Target, a chagasin-domain protein (proteinase inhibitor I42 family) from Clostridium felsineum: MNSKDYGILLITTGINKIKLGEEVWIILDGNPSTGYNWKLDFEDSGIYRVQESFFLPSRTESVGTKGKAIWILKATDKGETVVSLNYARSFDKKPIKNVAYSIVVE
Binder, the starting nanobody, numbered sequentially along the chain shown: QVQLQESGGGLVQPGGSLRLSCAASGFTFSDYVMRWYRQAPGEEREFVAFINQNGDSTNYADSVKGRFTISRDNGKNTLYLQMNSLKPEDTAVYFCVAIDSSVRQSWGQGTQVTVSS

The predicted pose of the binder on its target:
């Protein structure tokens, strides 16, 4: 029992119902070699916090590596909120993609 | 095939220190981000610390910031957790966790840390 045991993966196609204190995961495709990165548009609702974020490059050996941007959140209080992320360059906050996740902490 | 083995746990007095080790085998260690988790009796698993593939980015739970230091030696395939200023609240089984490029988690078996007078 040591692989594929990650936390709850958030989905964009419906409401994500999670329990208080649960660790939830957002997994998004990215390619930071293009200068673009995912950034979470955090509003301090008190309902969740960002525990950590990191990038996992594909295990292929290519330069300019595509990979997965990972965001791990913790549900910290009951309520409803939307978690929004934007795909933009680090020095330019004009995003070219965005995603949003509706969550309910019960 | 991924194998993780924690060691270095034990009984220690409050204010003491321990260094946990996690020996990794069966994979290319430097390709993995690593985390420490802990679980006290009757509680859910709790995040402790994170380190990226080359060790230049780390993060900590608020409860351990300033007291615990995560590090890795990719030449020895070993993850470490230096725990200083230990408190009774740190009593738990400590697990190392590897996350691969497919976002799969592999867990060690755990090592017990007990902080008690």
């Amino acid at each position: 029992m040591n692989s594929k045991d990650y936390g709850i993966l958030l989905i964009t196609t419906g409401i994500n119902k999670i329990k208080l204190g649960e660790e939830v995961w957002i997994i998004l495709d990215g390619n930071p070699s293009t200068g673009y990165n995912w950034k979470l548009d955090f509003e301090d609702s008190g309902i969740y916090r960002v525990q950590e974020s990191f990038f996992l490059p594909s295990r292929t050996e290519s330069v300019g590596t595509k990979g997965k941007a990972i965001w791990i959140l913790k549900a910290t209080d009951k309520g409803e909120t939307v978690v929004s992320l934007n795909y933009a360059r680090s020095f330019d906050k004009k995003p070219i993609k965005n995603v949003a996740y509706s969550i309910v902490v019960e | 095939q991924v194998q993780l083995q924690e060691s270095g746990g034990g009984l220690v007095q409050p204010g003491g220190s321990l260094r946990l080790s996690c020996a990794a085998s069966g994979f290319t260690f430097s390709d993995y981000v690593m985390r420490w988790y802990r679980q006290a009796p009757g509680e859910e698993r709790e995040f402790v610390a994170f380190i990226n593939q080359n060790g230049d980015s780390t993060n900590y739970a608020d409860s351990v910031k300033g007291r615990f230091t995560i590090s890795r030696d990719n030449g020895k395939n070993t993850l470490y957790l230096q725990m200083n200023s230990l408190k009774p609240e740190d009593t738990a089984v400590y697990f190392c966790v590897a996350i691969d490029s497919s976002v799969r988690q592999s867990w060690g078996q755990g090592t017990q840390v007990t902080v008690s007078s």

Chagasin-family proteins are known as inhibitors of cysteine proteases. No measured affinities stand behind the binding calls below; structures and outcomes alike were computed.

The modelled site on the target combined a greasy patch (Trp25, Ile27, Phe54, Leu56), acidic residues (Glu23, Glu52) and basic ones (Lys4, Arg59, Lys68). In the starting binder, CDR1 placed Asp31 in a salt bridge with target Arg59, Val33 against Phe54 and Leu56, and Arg35 in salt bridges with Glu23 and Glu52. CDR2 contributed Phe50 and Asn59, and CDR3 contributed Ile99, Val103, Arg104 and Gln105. Each design below was compared with the template, meaning the best design up to that point.

Design 1 combined R35K in CDR1 with S101Q and Q105K in CDR3. Together, these substitutions were predicted to be a large loss for binding, and the template was kept. Arg35 had bridged target Glu23 and Glu52, Ser101 had made only slight contact, and Gln105 had hydrogen-bonded to the backbone of Asp5 and packed on Trp25. The variant could not be placed reliably, so its new contacts are unknown. Lysine at 105 may have suited Trp25 poorly, but the substitutions were not separated.

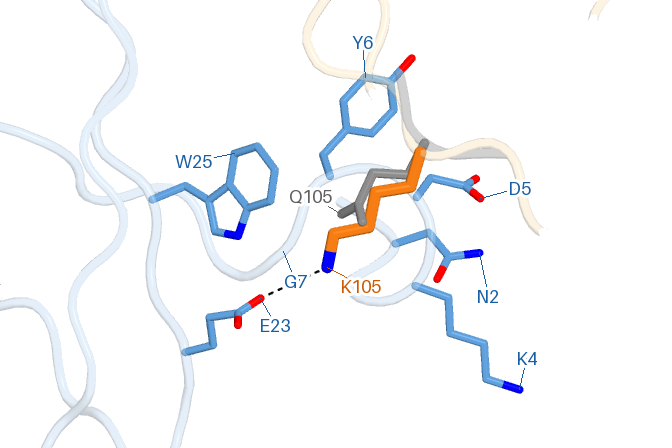
Q105K with target residues Lys4, Asp5 and Trp25 among those drawn; the old side chain is gray, the new one orange and the target blue. In every panel, a dashed line is a polar contact in that particular model; only those that persist from model to model count as bonds in the text.

Design 2 carried a single CDR2 substitution, F50N. The predicted binding call for F50N against the target was a large loss, and the template stood. Phe50 had packed on target Glu52 and Phe54, whereas no dependable pose was obtained with Asn50. A plausible reason is that the small polar side chain could not replace the aromatic contact with Phe54.

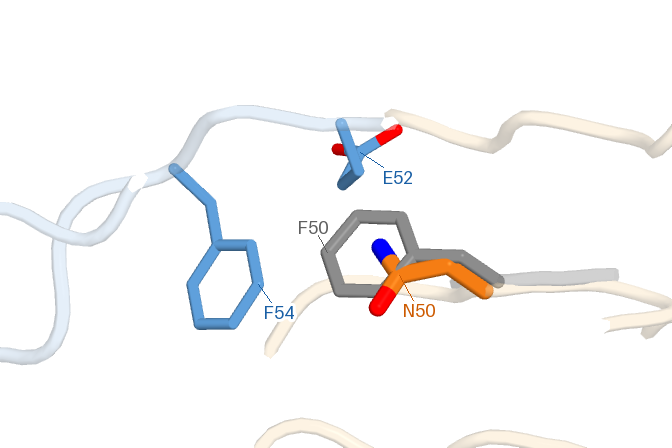
F50N, with target residues Glu52 and Phe54.

Design 3 carried Y32R in CDR1. After Y32R, the binder was predicted to hold on to the target about as tightly as the template did, and the template was retained. Neither Tyr32 nor Arg32 made a lasting contact with the target, which probably explains the small effect. Elsewhere, binder Val103 gained packing on Tyr6 and Arg104 on Asp5, without a predicted benefit.

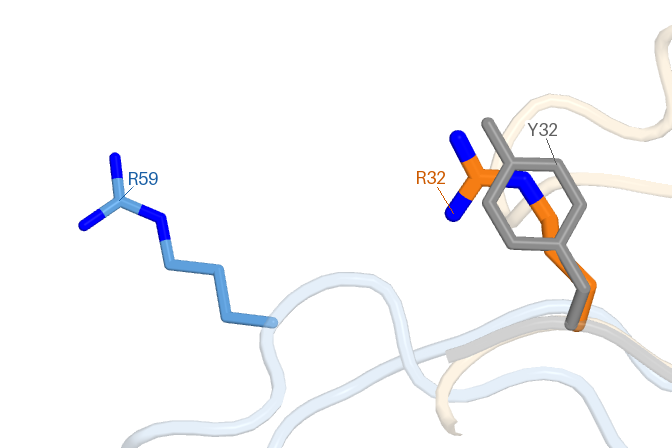
Y32R, with target residue Arg59.

Design 4 carried N59Q in CDR2. The predicted effect of N59Q on binding was positive, and the substitution entered the template. The Asn59 side chain had hydrogen-bonded to the backbone of target Gln51; Gln59 instead bonded to the backbone of Ser53 and packed on Glu52. The longer side chain, with the same amide group, probably allowed this shift. The gain came even though binder Arg35 lost its salt bridge with Glu23, keeping the one with Glu52.

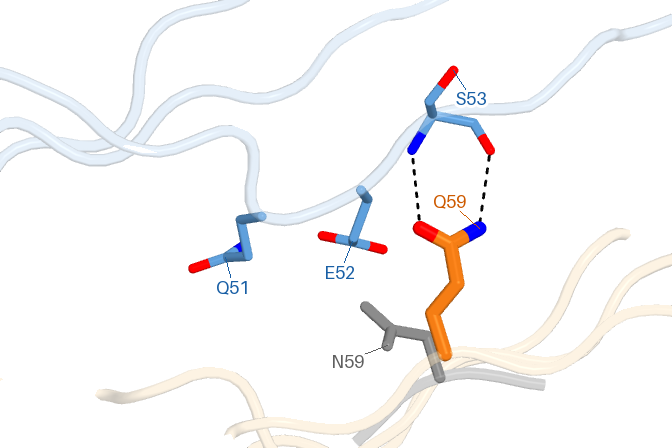
N59Q, with target residues Gln51, Glu52 and Ser53.

Design 5 combined R35K, F50W and D100P, one substitution in each CDR. On this prediction, the combination would make binding much weaker, and the template did not change. Arg35 had bridged target Glu52, Phe50 had packed on Phe54, and Asp100 had lightly touched Leu56. None of the replacements could be positioned with confidence. Proline at 100 may have restricted the CDR3 backbone, though the larger Trp50 could equally have contributed.

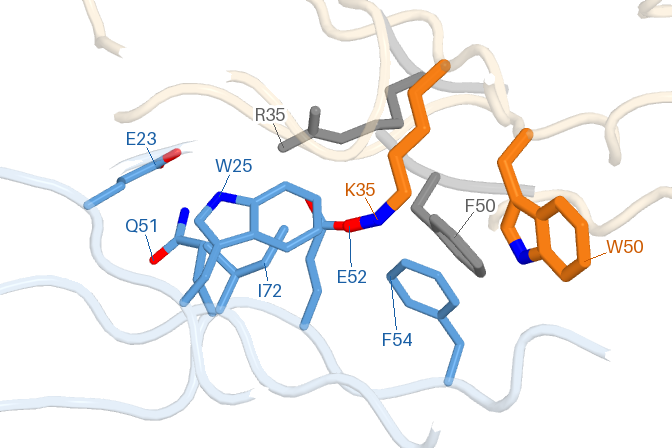
R35K and F50W, with target residues Glu23, Glu52 and Phe54 among those drawn.

Design 6 paired D100P with S106L, both in CDR3. For this variant, predicted affinity for the target relative to the template fell sharply, and neither substitution was adopted. Asp100 had made slight contact with target Leu56, and Ser106 with Ser3. With so little contact to lose, the old interface does not explain the size of the drop. The rigidity of proline is one possible cause, but Leu106 was not tested apart from it, and the variant had no trustworthy pose.

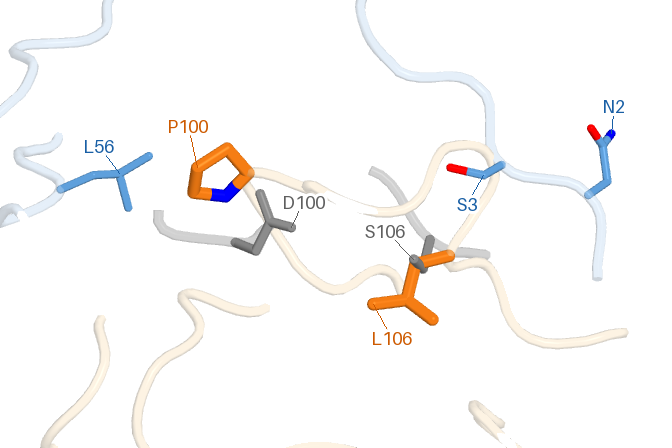
D100P and S106L laid onto the earlier design's pose, with target residues Asn2, Ser3 and Leu56.

Design 7 joined F50N in CDR2 to V103Y in CDR3. The pair was predicted to be a large loss for binding, and the template was unchanged. Phe50 had packed on target Phe54, while Val103 had sat against Trp25, Ile27, Lys68 and Ile70. The model settled on no firm arrangement for the pair. The bulk of Tyr103 may have been hard to fit where valine had been, but its share cannot be told from that of Asn50.

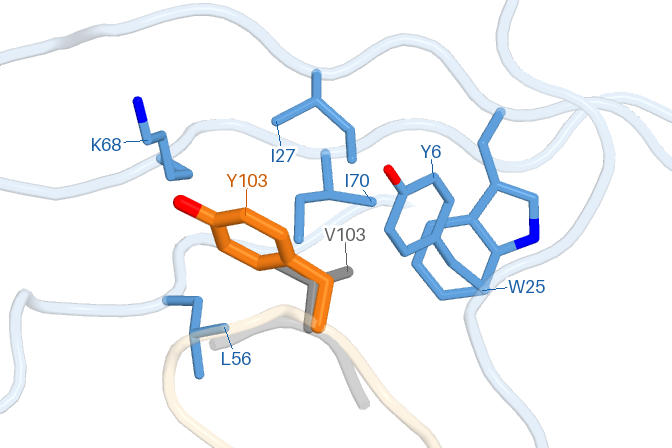
V103Y, with target residues Trp25, Ile27, Lys68 and Ile70 among those drawn.

Design 8 carried Q105M in CDR3. The predicted binding call for Q105M against the target was a large loss, and Gln105 stayed. Met105 still packed on target Trp25, added packing on Asp5 and formed a backbone-to-backbone hydrogen bond with it. Binder Arg35 also regained its salt bridge with Glu23. Against this, binder Tyr37 lost packing on Glu23, Phe47 lost packing on Glu52, and Gln59 lost its hydrogen bond to the backbone of Ser53. Losing the polar amide at 105 may have mattered, but the local contacts do not account for so large a drop.

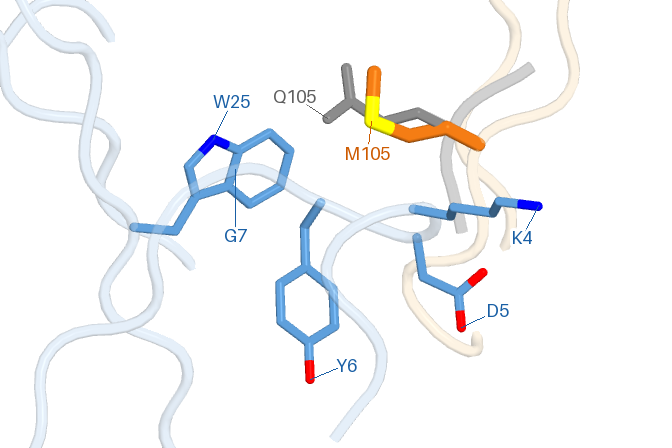
Q105M, with target residues Lys4, Asp5 and Trp25 among those drawn.

Design 9 carried F50S in CDR2. After F50S, the binder was predicted to hold on to the target much more loosely than the template did, and Phe50 was kept. Phe50 had packed on target Phe54; Ser50 gave no pose that could be relied on. Serine is probably too small to cover that aromatic surface.

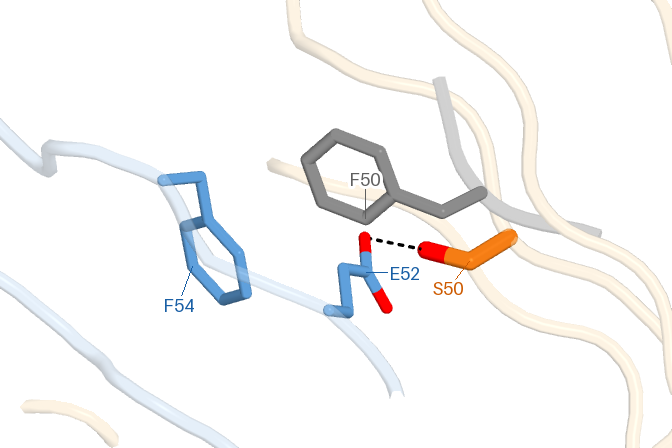
F50S, with target residues Glu52 and Phe54.

Design 10 paired S101Y with S106E in CDR3. The predicted effect of the pair on binding was positive, and both substitutions were carried forward. Ser101 had packed only on target Arg59, whereas Tyr101 lay against Pro57, Ser58, Gly67 and Lys68, with its backbone hydrogen-bonded to Lys68. Ser106 had made slight contact with Ser3; Glu106 packed on it and hydrogen-bonded to it. Binder Tyr37 gained a hydrogen bond to Glu52 and Ile99 packing on Leu56, while Val103 lost its contact with Ile27. The larger aromatic surface at 101 plausibly helped, but the pair was not split.

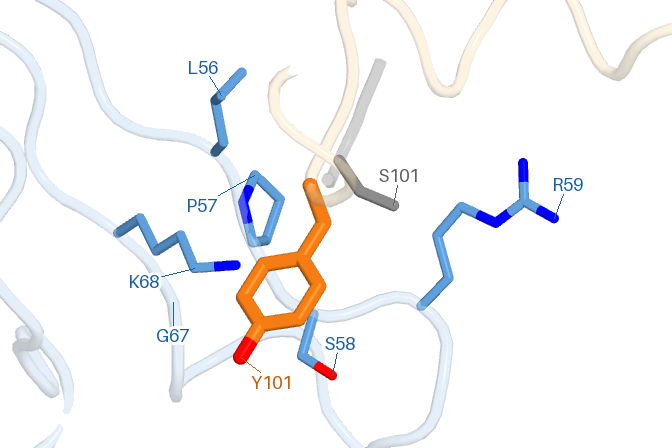
S101Y, with target residues Pro57, Ser58, Gly67 and Lys68 among those drawn.

Design 11 combined V33I and R35N in CDR1 with D100E in CDR3. On this prediction, the three substitutions together would make binding much weaker, and the template was left as it was. Val33 had packed on target Leu56, Arg35 had bridged Glu52, and Asp100 had lightly touched Leu56. No settled pose emerged. Asparagine carries no charge to pair with Glu52, a likely contributor, although the other changes cannot be excluded.

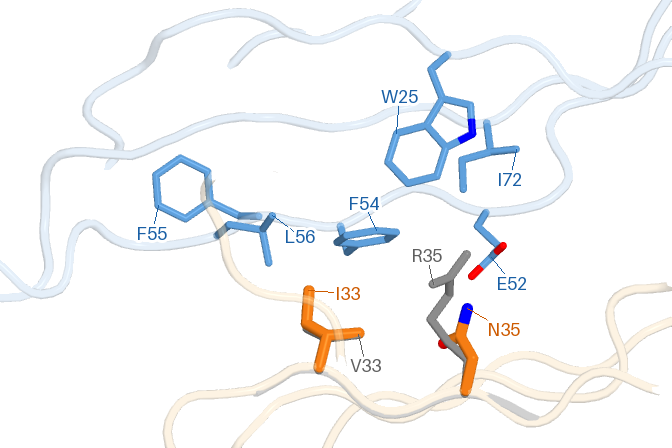
V33I and R35N laid onto the earlier design's pose, with target residues Glu52, Phe54 and Leu56 among those drawn.

Design 12 combined R35K in CDR1, F50N in CDR2 and D100N in CDR3. For this variant, predicted affinity for the target relative to the template rose, and all three substitutions were adopted. Lys35 kept the salt bridge with target Glu52 and also packed on Glu52 and Phe54. Phe50 had packed on Phe54; Asn50 hydrogen-bonded to Glu52 instead. Residue 100 touched Leu56 only lightly before and after, and binder Gln59 gained packing on Glu52 and a hydrogen bond to Ser53. F50N had fared badly without these partners, so Asn50 may depend on its surroundings, with Lys35 perhaps covering part of Phe54.

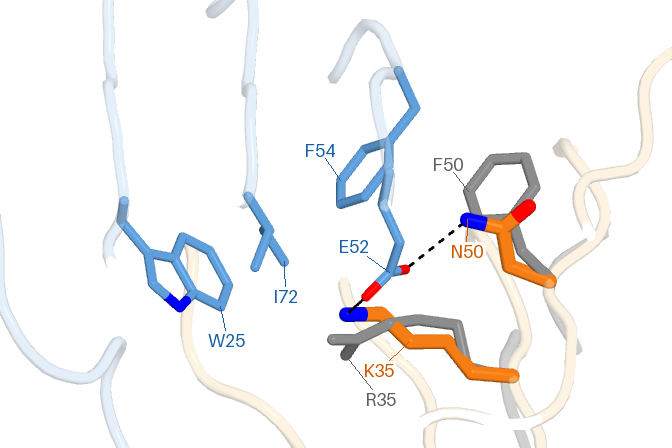
R35K and F50N, with target residues Trp25, Glu52, Phe54 and Ile72.

Design 13 paired Y101M with Q105F in CDR3. The pair was predicted to be a large loss for binding, and the template was kept. Tyr101 had packed on target Pro57, Ser58, Gly67 and Lys68 and made a backbone hydrogen bond to Lys68; Met101 packed only on Ser58 and Arg59. Phe105 kept Trp25 and added Asp5, but the backbone-to-backbone bond with Lys4 was gone. Binder Lys35 also lost its packing on Glu52 and Phe54, and Tyr37 its packing on Glu23, while Val103 gained Ile70. Reduced contact at 101 probably contributed, but the two changes were not isolated.

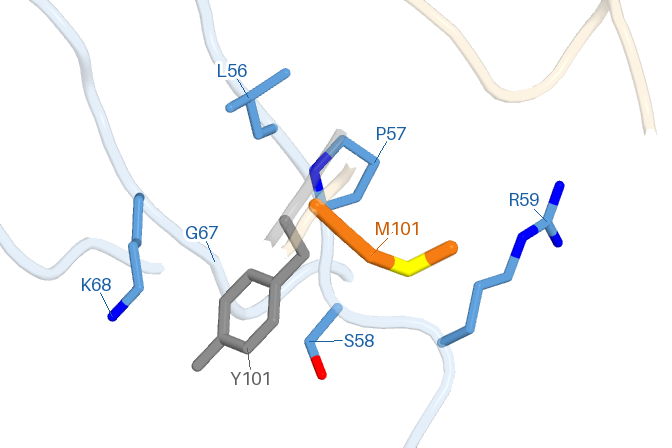
Y101M, with target residues Pro57, Ser58, Arg59, Gly67 and Lys68 among those drawn.

Design 14 combined I99Y, N100D and Y101N in CDR3. The predicted binding call for this combination against the target was a large loss, and none of it was retained. Ile99 had packed on target Trp25, Phe54 and Leu56, Asn100 had grazed Leu56, and Tyr101 had covered the stretch from Pro57 to Lys68 described above. The variant's placement was uncertain. Asn101 offers much less surface than tyrosine, a possible but unisolated cause.

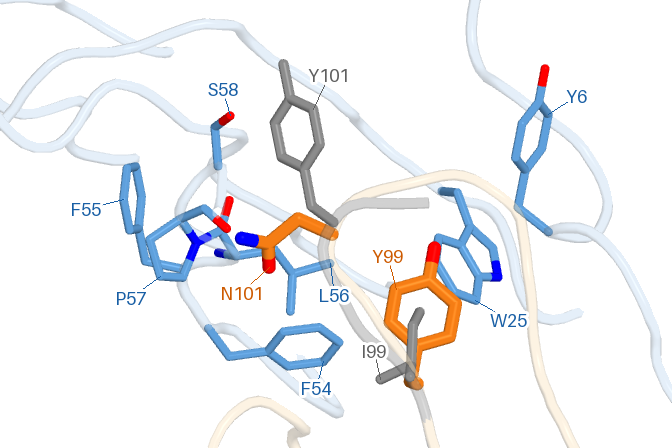
Y101N and I99Y laid onto the earlier design's pose, with target residues Trp25, Phe54, Leu56 and Pro57 among those drawn.

Design 15 carried N100F in CDR3. After N100F, the binder was predicted to hold on to the target more loosely than the template did, and Asn100 stayed. Asparagine and phenylalanine alike made only marginal contact with target Leu56. The contacts therefore do not explain the loss; perhaps the large greasy side chain was left without adequate cover.

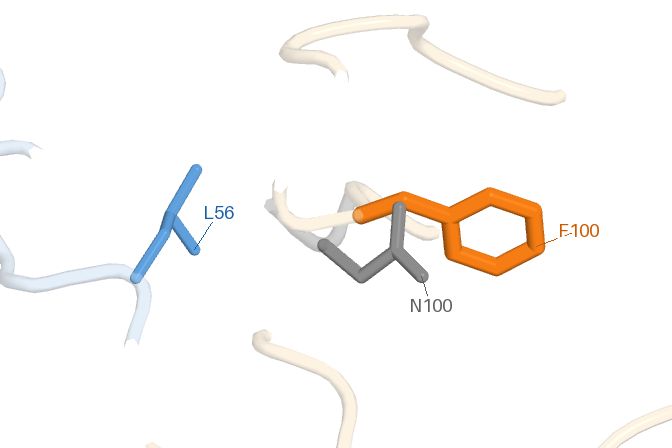
N100F, with target residue Leu56.

Design 16 paired I99R with Q105W in CDR3. The predicted effect of the pair on binding was strongly negative, and the template remained in place. Ile99 had packed on target Trp25, Phe54 and Leu56, while Gln105 had packed on Trp25 and shared a backbone-to-backbone hydrogen bond with Lys4. No convincing pose was found. A charged arginine is a poor match for the greasy patch, which may explain part of the loss; the share of Trp105 is unknown.

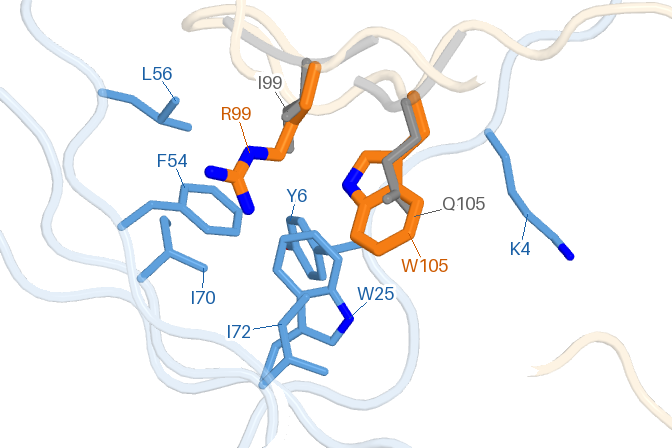
I99R and Q105W laid onto the earlier design's pose, with target residues Lys4, Trp25, Phe54 and Leu56 among those drawn.

Design 17 paired N100P with Y101R in CDR3. On this prediction, the pair would make binding much weaker, and the template was not altered. Asn100 had made slight contact with target Leu56, and Tyr101 had packed beside Lys68 while its backbone bonded to that residue. The new side chains had no reliable placement. Arg101 would bring positive charge near Lys68, a plausible penalty, but Pro100 may also have been at fault.

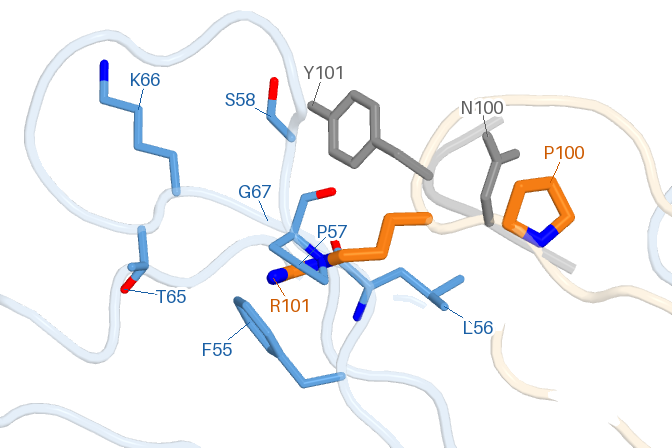
Y101R and N100P laid onto the earlier design's pose, with target residues Leu56, Pro57, Ser58 and Gly67 among those drawn.

Design 18 combined Y101H, V103K and E106Y in CDR3. For this variant, predicted affinity for the target relative to the template fell sharply, and the substitutions were dropped. Tyr101 had covered target Pro57, Ser58, Gly67 and Lys68, Val103 had packed on Tyr6, Trp25 and Lys68, and Glu106 had lightly touched Asn2 and Ser3. The variant's pose was unresolved. Lys103 would put like charge near Lys68, a likely but unseparated contributor.

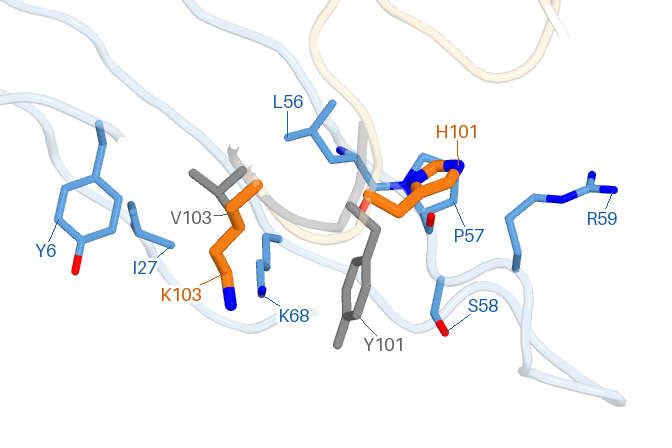
V103K and Y101H laid onto the earlier design's pose, with target residues Tyr6, Pro57, Ser58 and Lys68 among those drawn.

Design 19 carried V33M in CDR1. The substitution was predicted to be a loss for binding, and Val33 was kept. Val33 had packed on target Phe54 and Leu56; Met33 kept Phe54 but lost Leu56. Binder Gln53 also lost its hydrogen bond to the backbone of Phe55. The longer, more flexible methionine probably fitted this patch less well.

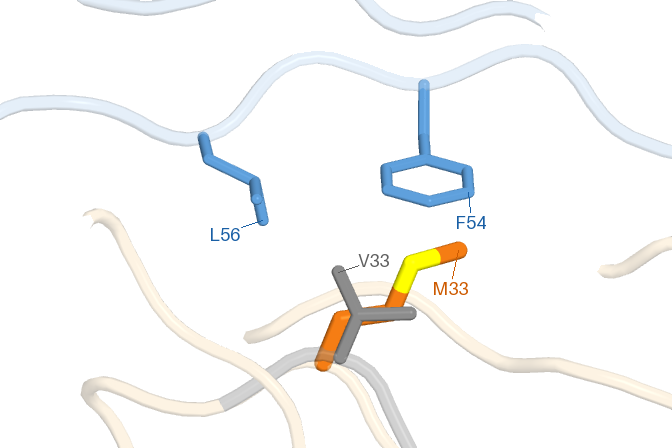
V33M, with target residues Phe54 and Leu56.

The best design overall was therefore the product of design 12, carrying R35K, F50N, N59Q, D100N, S101Y and S106E, and it was predicted to bind far better than the starting nanobody: QVQLQESGGGLVQPGGSLRLSCAASGFTFSDYVMKWYRQAPGEEREFVANINQNGDSTQYADSVKGRFTISRDNGKNTLYLQMNSLKPEDTAVYFCVAINYSVRQEWGQGTQVTVSS

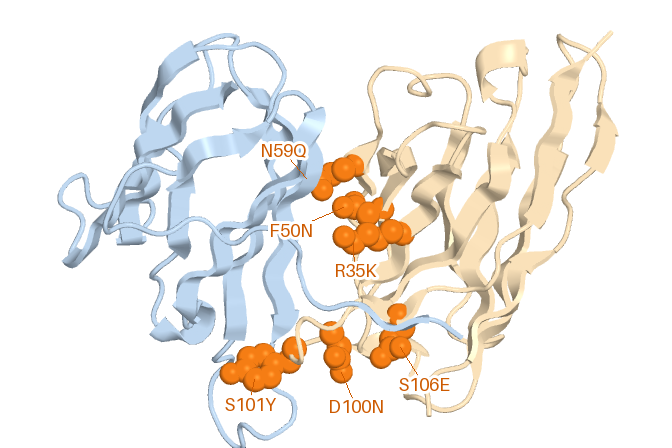
The whole final complex, with the target pale blue, the binder pale orange and the side chains that differ from the start as orange spheres.

The predictions favor a binder that meets this target's greasy patch with compact hydrophobic side chains and its acidic residues with positive charge or polar groups. Val33 and Ile99 served Phe54 and Leu56, with Ile99 also reaching Trp25. Methionine at 33 was worse on its own, while the alternatives at 99 failed only in combinations. Val103 suited the area around Trp25 and Lys68; tyrosine and lysine there also failed only in company.

Position 35 favors a positive charge facing Glu52. Lysine succeeded alongside Asn50 and Asn100 but not in its other combinations, so it is no safe swap by itself. Position 50 likewise depends on context: asparagine failed alone in the earlier template, as did serine, yet was accepted with Lys35 and Asn100. At 59, glutamine's longer amide was the clearest single gain.

In CDR3, a broad aromatic residue at 101 is favored against Pro57, Ser58, Gly67 and Lys68, and glutamate at 106 near Ser3, though their shared gain was never divided. Gln105 is best left alone: methionine was much worse by itself, and lysine, phenylalanine and tryptophan failed in combinations. At 100, phenylalanine is best avoided, and proline is suspect because every combination containing it failed. Position 32, which lacked steady contact, appears tolerant of arginine.